User: The target is Cx9C motif-containing protein 4, mitochondrial, from leotiomyceta. How can an antibody Fv fit a site that mixes hydrophobic helix surfaces with charged side chains and exposed loop backbone?

Target: MAQSSPKNDVDAKPPCHPRACAIQDCLTRNNYNEAKCQDAVKALYECCNAFYERYGDDASTPSCPKPSLLRLKMKQQSEGK

Starting Fv: VH: EVQLQESGAELMKPGASVKISCKATGYTSILYNIEWIKQRPGHSLEWIGEIDMLLKLAYYNEKVKGKVTFTADASSNTAYMQLSSLTSEDSAVYYCARAWNLIDYWGQGTTLTVSS VL: DIELTQSPATLSVTPGDSVSLSCRASQSIGKRLHWYQQKSHESPRLLIKYASELESGIPSRFSGSGSGTDFTLSINSVETEDFGVYFCQQDRGSGTTFGGGTKLDIK

Folding the sequences together gives this model.
Amino acid sequence: MAQSSPKNDVDAKPPCHPRACAIQDCLTRNNYNEAKCQDAVKALYECCNAFYERYGDDASTPSCPKPSLLRLKMKQQSEGK
Amino acid sequence: EVQLQESGAELMKPGASVKISCKATGYTSILYNIEWIKQRPGHSLEWIGEIDMLLKLAYYNEKVKGKVTFTADASSNTAYMQLSSLTSEDSAVYYCARAWNLIDYWGQGTTLTVSS
Amino acid sequence: DIELTQSPATLSVTPGDSVSLSCRASQSIGKRLHWYQQKSHESPRLLIKYASELESGIPSRFSGSGSGTDFTLSINSVETEDFGVYFCQQDRGSGTTFGGGTKLDIK
Repeated sequence: MAQSSPKNDVDAKPPCHPRACAIQDCLTRNNYNEAKCQDAVKALYECCNAFYERYGDDASTPSCPKPSLLRLKMKQQSEGK
Repeated sequence: EVQLQESGAELMKPGASVKISCKATGYTSILYNIEWIKQRPGHSLEWIGEIDMLLKLAYYNEKVKGKVTFTADASSNTAYMQLSSLTSEDSAVYYCARAWNLIDYWGQGTTLTVSS
Repeated sequence: DIELTQSPATLSVTPGDSVSLSCRASQSIGKRLHWYQQKSHESPRLLIKYASELESGIPSRFSGSGSGTDFTLSINSVETEDFGVYFCQQDRGSGTTFGGGTKLDIK
């Protein structure tokens, strides 16, 4: 059972902040081995996608990349599957 | 305290290749893309492309086909841009910049001079 | 590609004057239009984001307006440190483009 959904963190202040913190925590725990933190990164991108779906591409949060960059990153992740 | 430190000025001959570095400092810098922007004297800024520092994936402006290659070294938080087959048209200042929700921090620029 | 056209190319003004700089997009970009200042021998500095949001640390004499295709940067009572070149930038689609710039010169 998923205890936190990336979409639930759209309402955080700033939006998606818990997902950004989770990535930093993961990197710190793993000596900045980003390969071990890919799931945390994916969760941030899902939150950010929900943020832009809800508020539009003109919205911003310091926790999320710009919409076109987000889409590039998510496209790259789906192609790696 | 985000900082982007670029490598020093380069004087090159036509036909050579050059590699410009951009070292980012800060623990979250690998989550951002590094943007590369060209500015010829008296001209506007021209976007060259970007590299995802985490995934090491590059996206290039269609107008720079085959001129440019982006690479990255995550262990040193450094992005690289290699320009090949240099001509006088490549003489410019080259900026790296960080992009997340928008371009927010710029390197100091690297001046490239290509002369015979 | 989305083209940005800035006008005028050059403005010559006296400190204390108020000015407006124009940026037009070749197609609608919503509010994803940002303004940068570049002083001689410096890298660009972000002034206005999302058409109208003043960046932290930027003086309130700077303001931005517009959406869609027509955008304006205004400077109320130009100061000597404001002389330089101003660029607009859009990042609506993949990649980004910059306008040709407006040079703000002292008269």

Advisor: It has to cover nonpolar surface while giving buried polar groups partners. All structures and binding effects here are computed, not measured. Numbering runs sequentially along each chain rather than following an antibody scheme.

User: Does predicted binding go up, down or stay flat with heavy-chain Ile30→Phe and light-chain Arg32→Tyr?

Advisor: Down. Heavy-chain Ile30 rests against target Glu34, while light-chain Arg32 grazes target Asp57 and Asp58. The variant cannot be placed reliably, so contacts don't explain the loss.

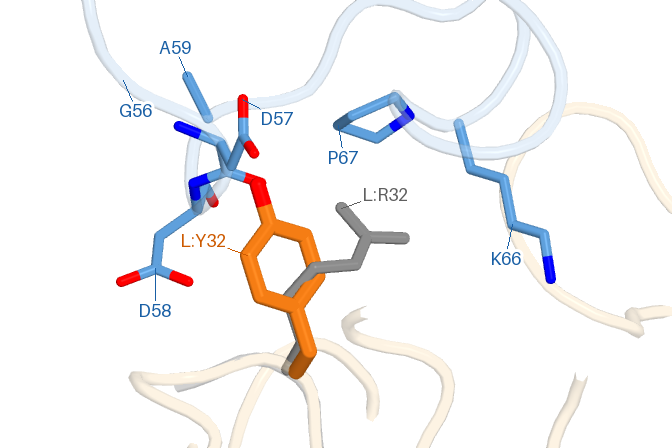
Light-chain Arg32→Tyr, overlaid on the earlier pose near target Asp57, Asp58 and Lys66, with the old side chain gray, the new orange and the target blue. These views use one predicted model apiece and draw its polar contacts as dashes; only those that persist from model to model count as bonds in the text.

User: Does heavy-chain Thr28→Phe help or hurt?

Advisor: It helps predicted binding. Threonine only brushes target Gln24, whereas phenylalanine lies against both Ala20 and Gln24, probably burying more helix surface. Heavy-chain Trp100 loses its hydrogen bond to target Pro62, but this variant becomes the baseline.

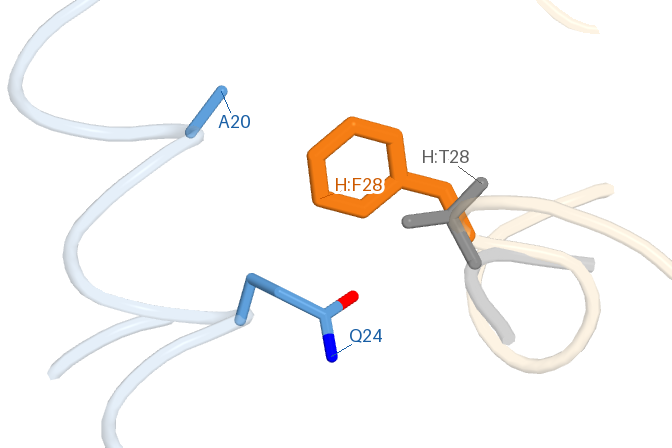
Heavy-chain Thr28→Phe beside target Ala20 and Gln24.

User: Is heavy-chain Tyr27→Glu favourable or unfavourable?

Advisor: Neither; it is predicted to be about neutral. Neither side chain steadily touches the target. Light-chain contacts with target Lys66 and Asp58 drop away at no evident cost, and the baseline stays.

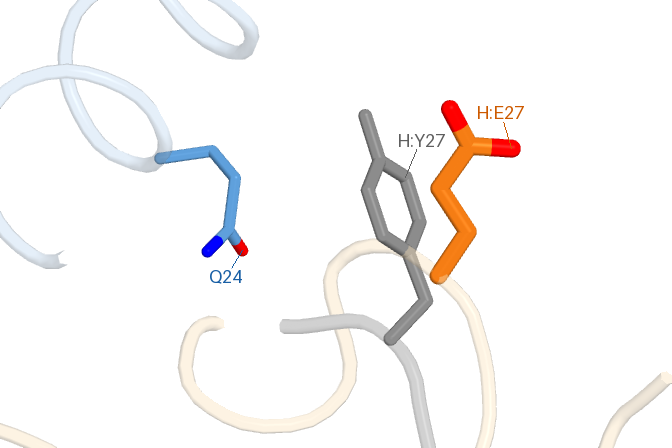
Heavy-chain Tyr27→Glu with target Gln24.

User: Do heavy-chain Ile30→His and Trp100→Tyr, with light-chain Tyr50→Ser, strengthen binding?

Advisor: No, modelled binding weakens. Tyrosine at heavy-chain 100 still meets the target loop, but lacks tryptophan's contacts with target Leu44 and Lys73 and its backbone bond to Lys66. The histidine trades target Glu34 for Leu27 and Tyr32, and the serine loses target Ser60. The smaller ring at 100 may fill the site less well, though this trial cannot separate the substitutions.

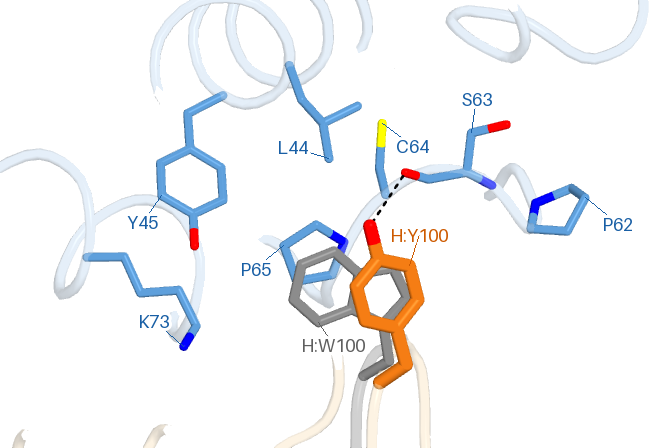
Heavy-chain Trp100→Tyr among target Leu44, Ser63, Pro65 and Lys73.

User: Suppose light-chain Ser94→Val were present. Would this be a poorer binder?

Advisor: No, a better one is predicted. Serine skims target Ser68; valine reaches Leu72, and its backbone hydrogen-bonds to Lys66. A nonpolar partner for that leucine plausibly outweighs the lost packing between light-chain Asp91 and target Lys66. Valine is kept.

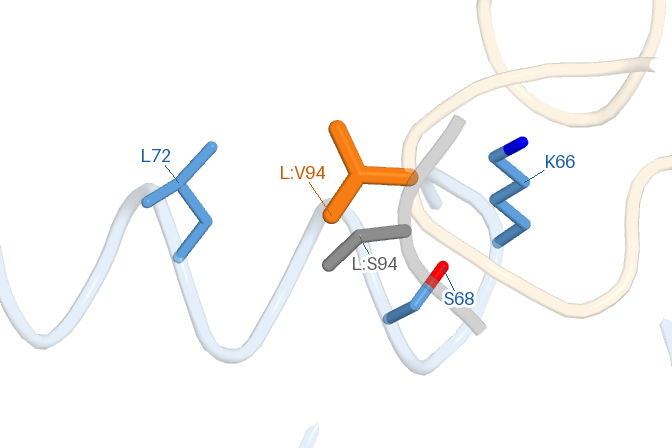
Light-chain Ser94→Val near target Lys66, Ser68 and Leu72.

User: Up, down or flat for heavy-chain Ile30→Pro with Asn33→Asp?

Advisor: Up, in the prediction, and both carry forward. Isoleucine now touches target Leu27; proline keeps that contact and adds Glu34. Aspartate turns a hydrogen bond with target Lys73 into a salt bridge and touches Leu69. Light-chain Val94 also gains a backbone bond to target Ser68. Charge pairing is a plausible reason, but neither substitution is tested alone.

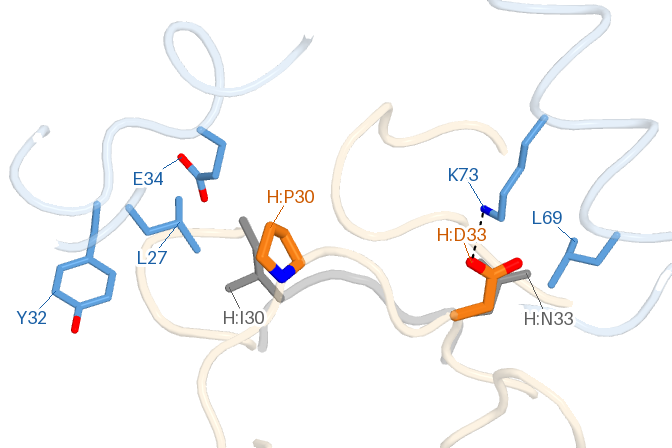
Heavy-chain Ile30→Pro and Asn33→Asp with target Leu27, Glu34, Leu69 and Lys73.

User: Does heavy-chain Leu54→Lys hurt or help?

Advisor: Neither, as computed. Both side chains lean on target Glu34, and lysine forms no salt bridge despite its opposite charge. Leucine stays.

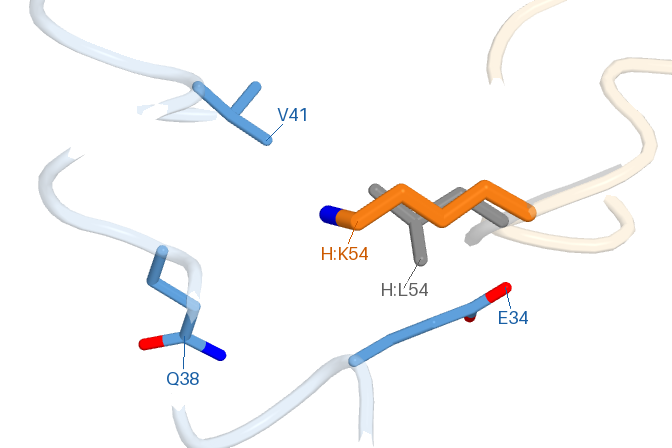
Heavy-chain Leu54→Lys near target Glu34, Gln38 and Val41.

User: Are heavy-chain Leu31→Phe and Asn101→Thr favourable together?

Advisor: Favourable for predicted binding, so both join the baseline. Phenylalanine keeps target Ile23 and adds Ala20. Threonine exchanges asparagine's hydrogen bonds to target Tyr52, Thr61 and Cys64 for packing against Pro62, while heavy-chain Trp100 regains its bond to that proline's backbone. Buried hydrogen bonds do not always repay the cost of shedding water, though either substitution could drive this gain.

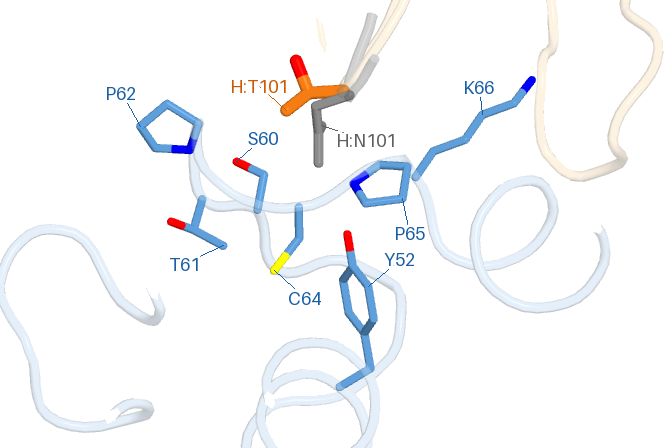
Heavy-chain Asn101→Thr among target Tyr52, Thr61, Pro62 and Cys64.

User: Does heavy-chain Trp100→Phe, with light-chain Lys31→Tyr and Val94→Glu, strengthen binding?

Advisor: No, predicted binding gets far weaker. In the baseline, the tryptophan grips target residues 62 to 66, the valine covers target Ser68, Leu69 and Leu72, and the lysine hardly reaches target Asp58. No dependable structure emerges for the variant, so a smaller ring and a charge beside leucines are only suspects.

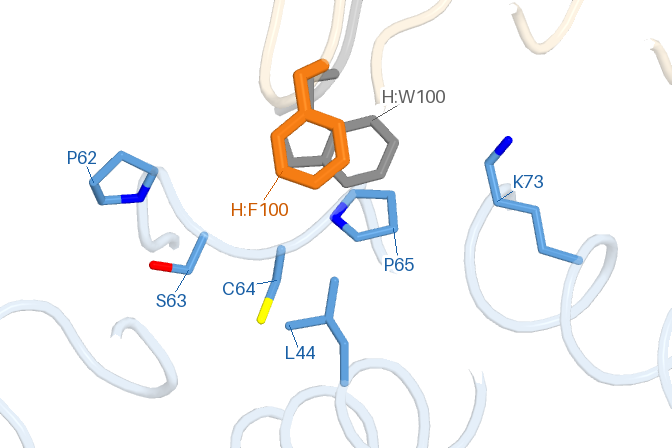
Heavy-chain Trp100→Phe with target Pro62, Ser63, Pro65 and Lys73.

User: Would heavy-chain Asp33→Glu and Thr101→Lys make a poorer binder?

Advisor: Yes, a far poorer one is expected. Glutamate preserves the salt bridge to target Lys73, while the new lysine leaves target Pro62 to hydrogen-bond with Ser60. Despite some added packing elsewhere, heavy-chain Trp100 loses its bond to target Ser63 and its Lys73 contact, and light-chain Val94 loses its bond to target Ser68. The longer side chains may unsettle their neighbours.

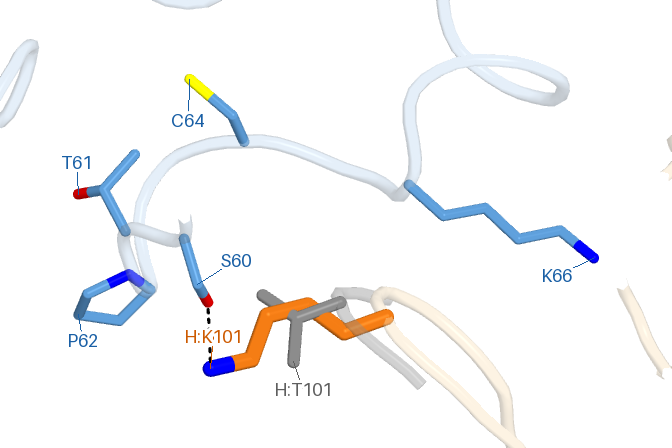
Heavy-chain Thr101→Lys near target Ser60 and Pro62.

User: Up, down or flat for light-chain Asp91→His?

Advisor: Sharply down, by prediction. Both residues touch and hydrogen-bond to target Lys66, but histidine removes a negative charge beside it, which may be the cost. Nearby contacts also shift: light-chain Arg32 moves from target Lys66 to the backbone of Asp57 and Ala59, and light-chain Val94 loses its bond to target Ser68 and its Leu69 packing.

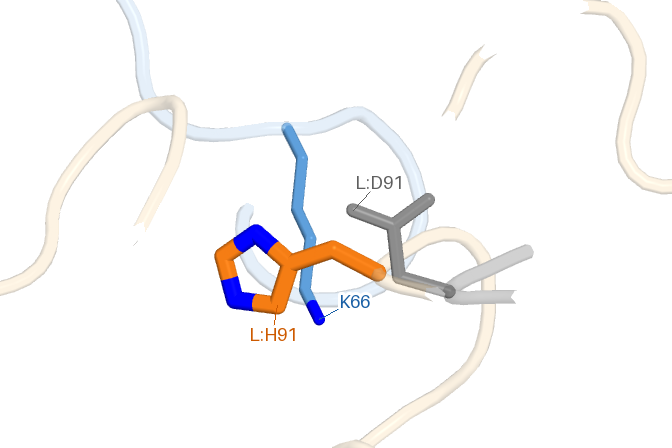
Light-chain Asp91→His beside target Lys66.

User: Does heavy-chain Phe31→Leu, with light-chain Gly30→His and Gly93→Asn, help or hurt?

Advisor: The combination helps modelled binding, and all three are kept. Histidine packs and hydrogen-bonds with target Asp58, which glycine scarcely reaches. Leucine retains target Ala20 and Ile23, and asparagine repeats glycine's backbone bonds to target Lys66 and Ser68. The histidine contact is the visible novelty, but its contribution isn't isolated.

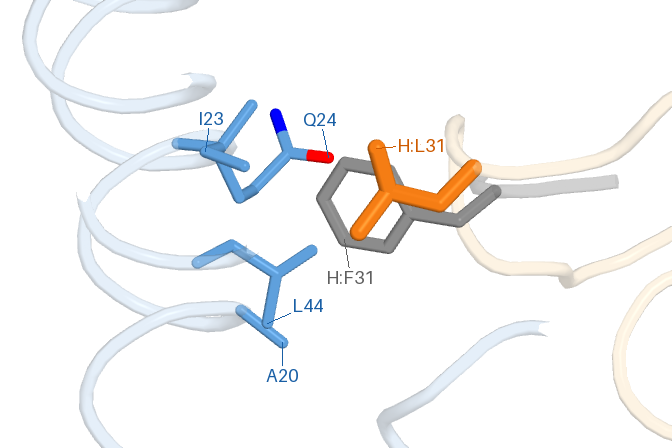
Heavy-chain Phe31→Leu near target Ala20 and Ile23.

User: Is heavy-chain Thr101→Asn with light-chain His30→Gly favourable or unfavourable?

Advisor: Unfavourable, as computed. Asparagine recovers its bonds to target Tyr52, Thr61 and Cys64 but gives up Pro62, and glycine loses the hold on target Asp58. The salt bridge from heavy-chain Lys56 to target Glu34 also disappears. Any of these losses could contribute.

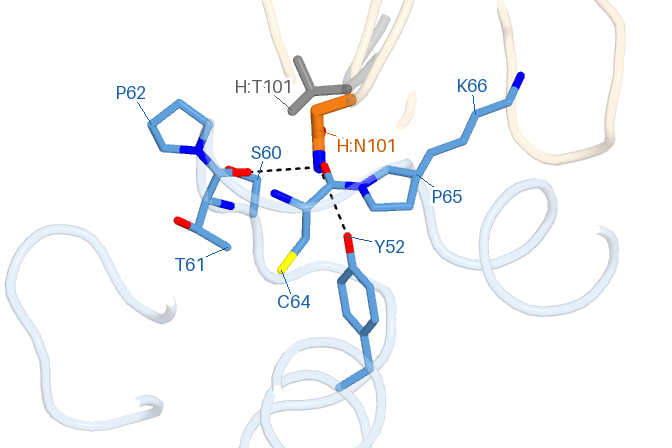
Heavy-chain Thr101→Asn among target Tyr52, Thr61, Pro62 and Cys64.

User: Does heavy-chain Ala99→Gln strengthen binding?

Advisor: No, predicted binding stays about the same. Glutamine reaches target Lys66 where alanine has no steady contact, but light-chain His30 loses its bond to target Asp58, perhaps cancelling the gain. Alanine remains.

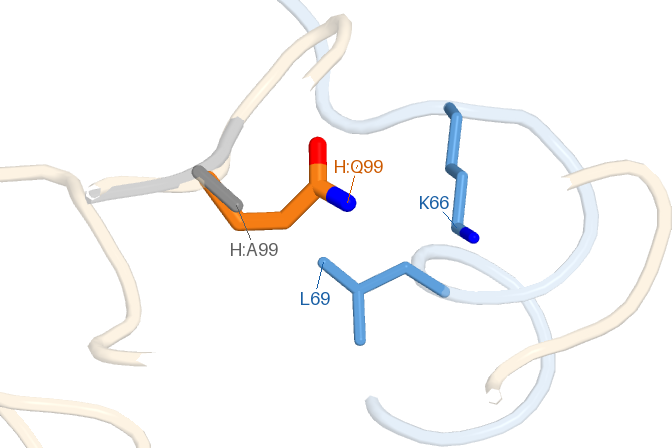
Heavy-chain Ala99→Gln near target Lys66 and Leu69.

User: Suppose heavy-chain Leu31→Phe and Thr101→Asn came with light-chain Asn93→Asp. A poorer binder?

Advisor: Yes, a poorer one in the model. Phenylalanine adds target Leu44, and the new asparagine swaps target Pro62 for bonds to Tyr52 and Cys64. Aspartate keeps the backbone bond to target Lys66 but loses the one to Ser68. The extra packing apparently fails to compensate.

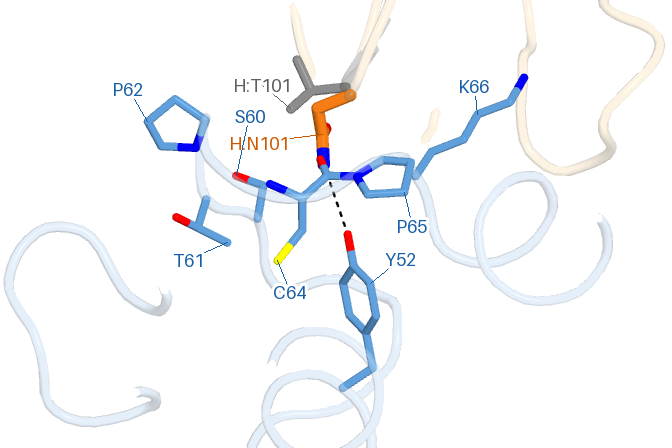
Heavy-chain Thr101→Asn with target Tyr52, Pro62 and Cys64.

User: Up, down or flat for just heavy-chain Thr101→Asn and light-chain Asn93→Asp?

Advisor: Predicted binding goes down, so the loss doesn't require the phenylalanine. The same target Pro62 and Ser68 contacts vanish, and a backbone bond to target Lys66 passes from light-chain Val94 to Gly95. Which substitution is responsible remains unresolved.

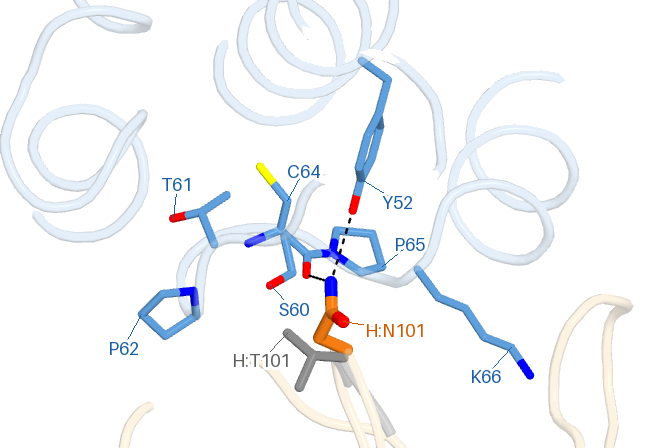
Heavy-chain Thr101→Asn beside target Tyr52, Pro62 and Lys66.

User: Which design is best overall?

Advisor: The current baseline: VH: EVQLQESGAELMKPGASVKISCKATGYFSPLYDIEWIKQRPGHSLEWIGEIDMLLKLAYYNEKVKGKVTFTADASSNTAYMQLSSLTSEDSAVYYCARAWTLIDYWGQGTTLTVSS VL: DIELTQSPATLSVTPGDSVSLSCRASQSIHKRLHWYQQKSHESPRLLIKYASELESGIPSRFSGSGSGTDFTLSINSVETEDFGVYFCQQDRNVGTTFGGGTKLDIK

It carries heavy-chain Thr28→Phe, Ile30→Pro, Asn33→Asp and Asn101→Thr, plus light-chain Gly30→His, Gly93→Asn and Ser94→Val. It is predicted to bind far better than the start, with a confidently modelled interface.

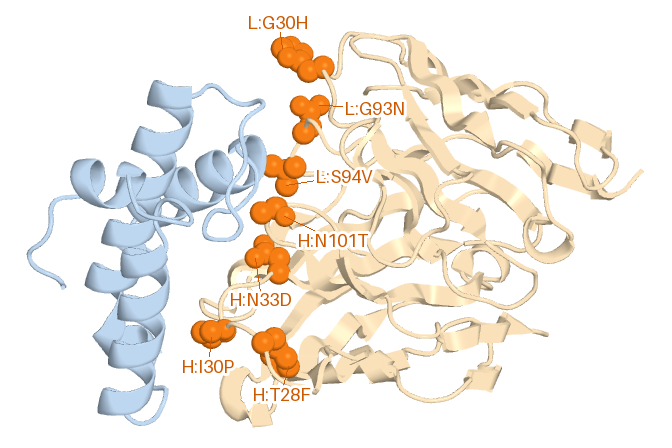
The final complex, with the target pale blue, the binder pale orange and side chains that differ from the start as orange spheres.

User: What does this target want from a binder?

Advisor: The predictions favour a close fit to the target loop. Heavy-chain Trp100 supplies a large ring, heavy-chain Thr101 sits compactly on target Pro62, and the backbone of light-chain 91 to 94 hydrogen-bonds to target Lys66 and Ser68.

They also favour acids beside the target's lysines: heavy-chain Asp33 and Asp52 at Lys73, and light-chain Asp91 at Lys66. Light-chain His30 offers target Asp58 a polar partner.

The helices suit nonpolar side chains, including heavy-chain Pro30 and Leu31. Heavy-chain Phe28 and light-chain Val94 each improve predicted binding alone, although Phe28 isn't among the final design's main contacts.

The clearest thing to avoid is histidine in place of light-chain Asp91. Combined trials also argue against smaller rings at heavy-chain 100, asparagine or lysine at heavy-chain 101, and acids at light-chain 93 or 94.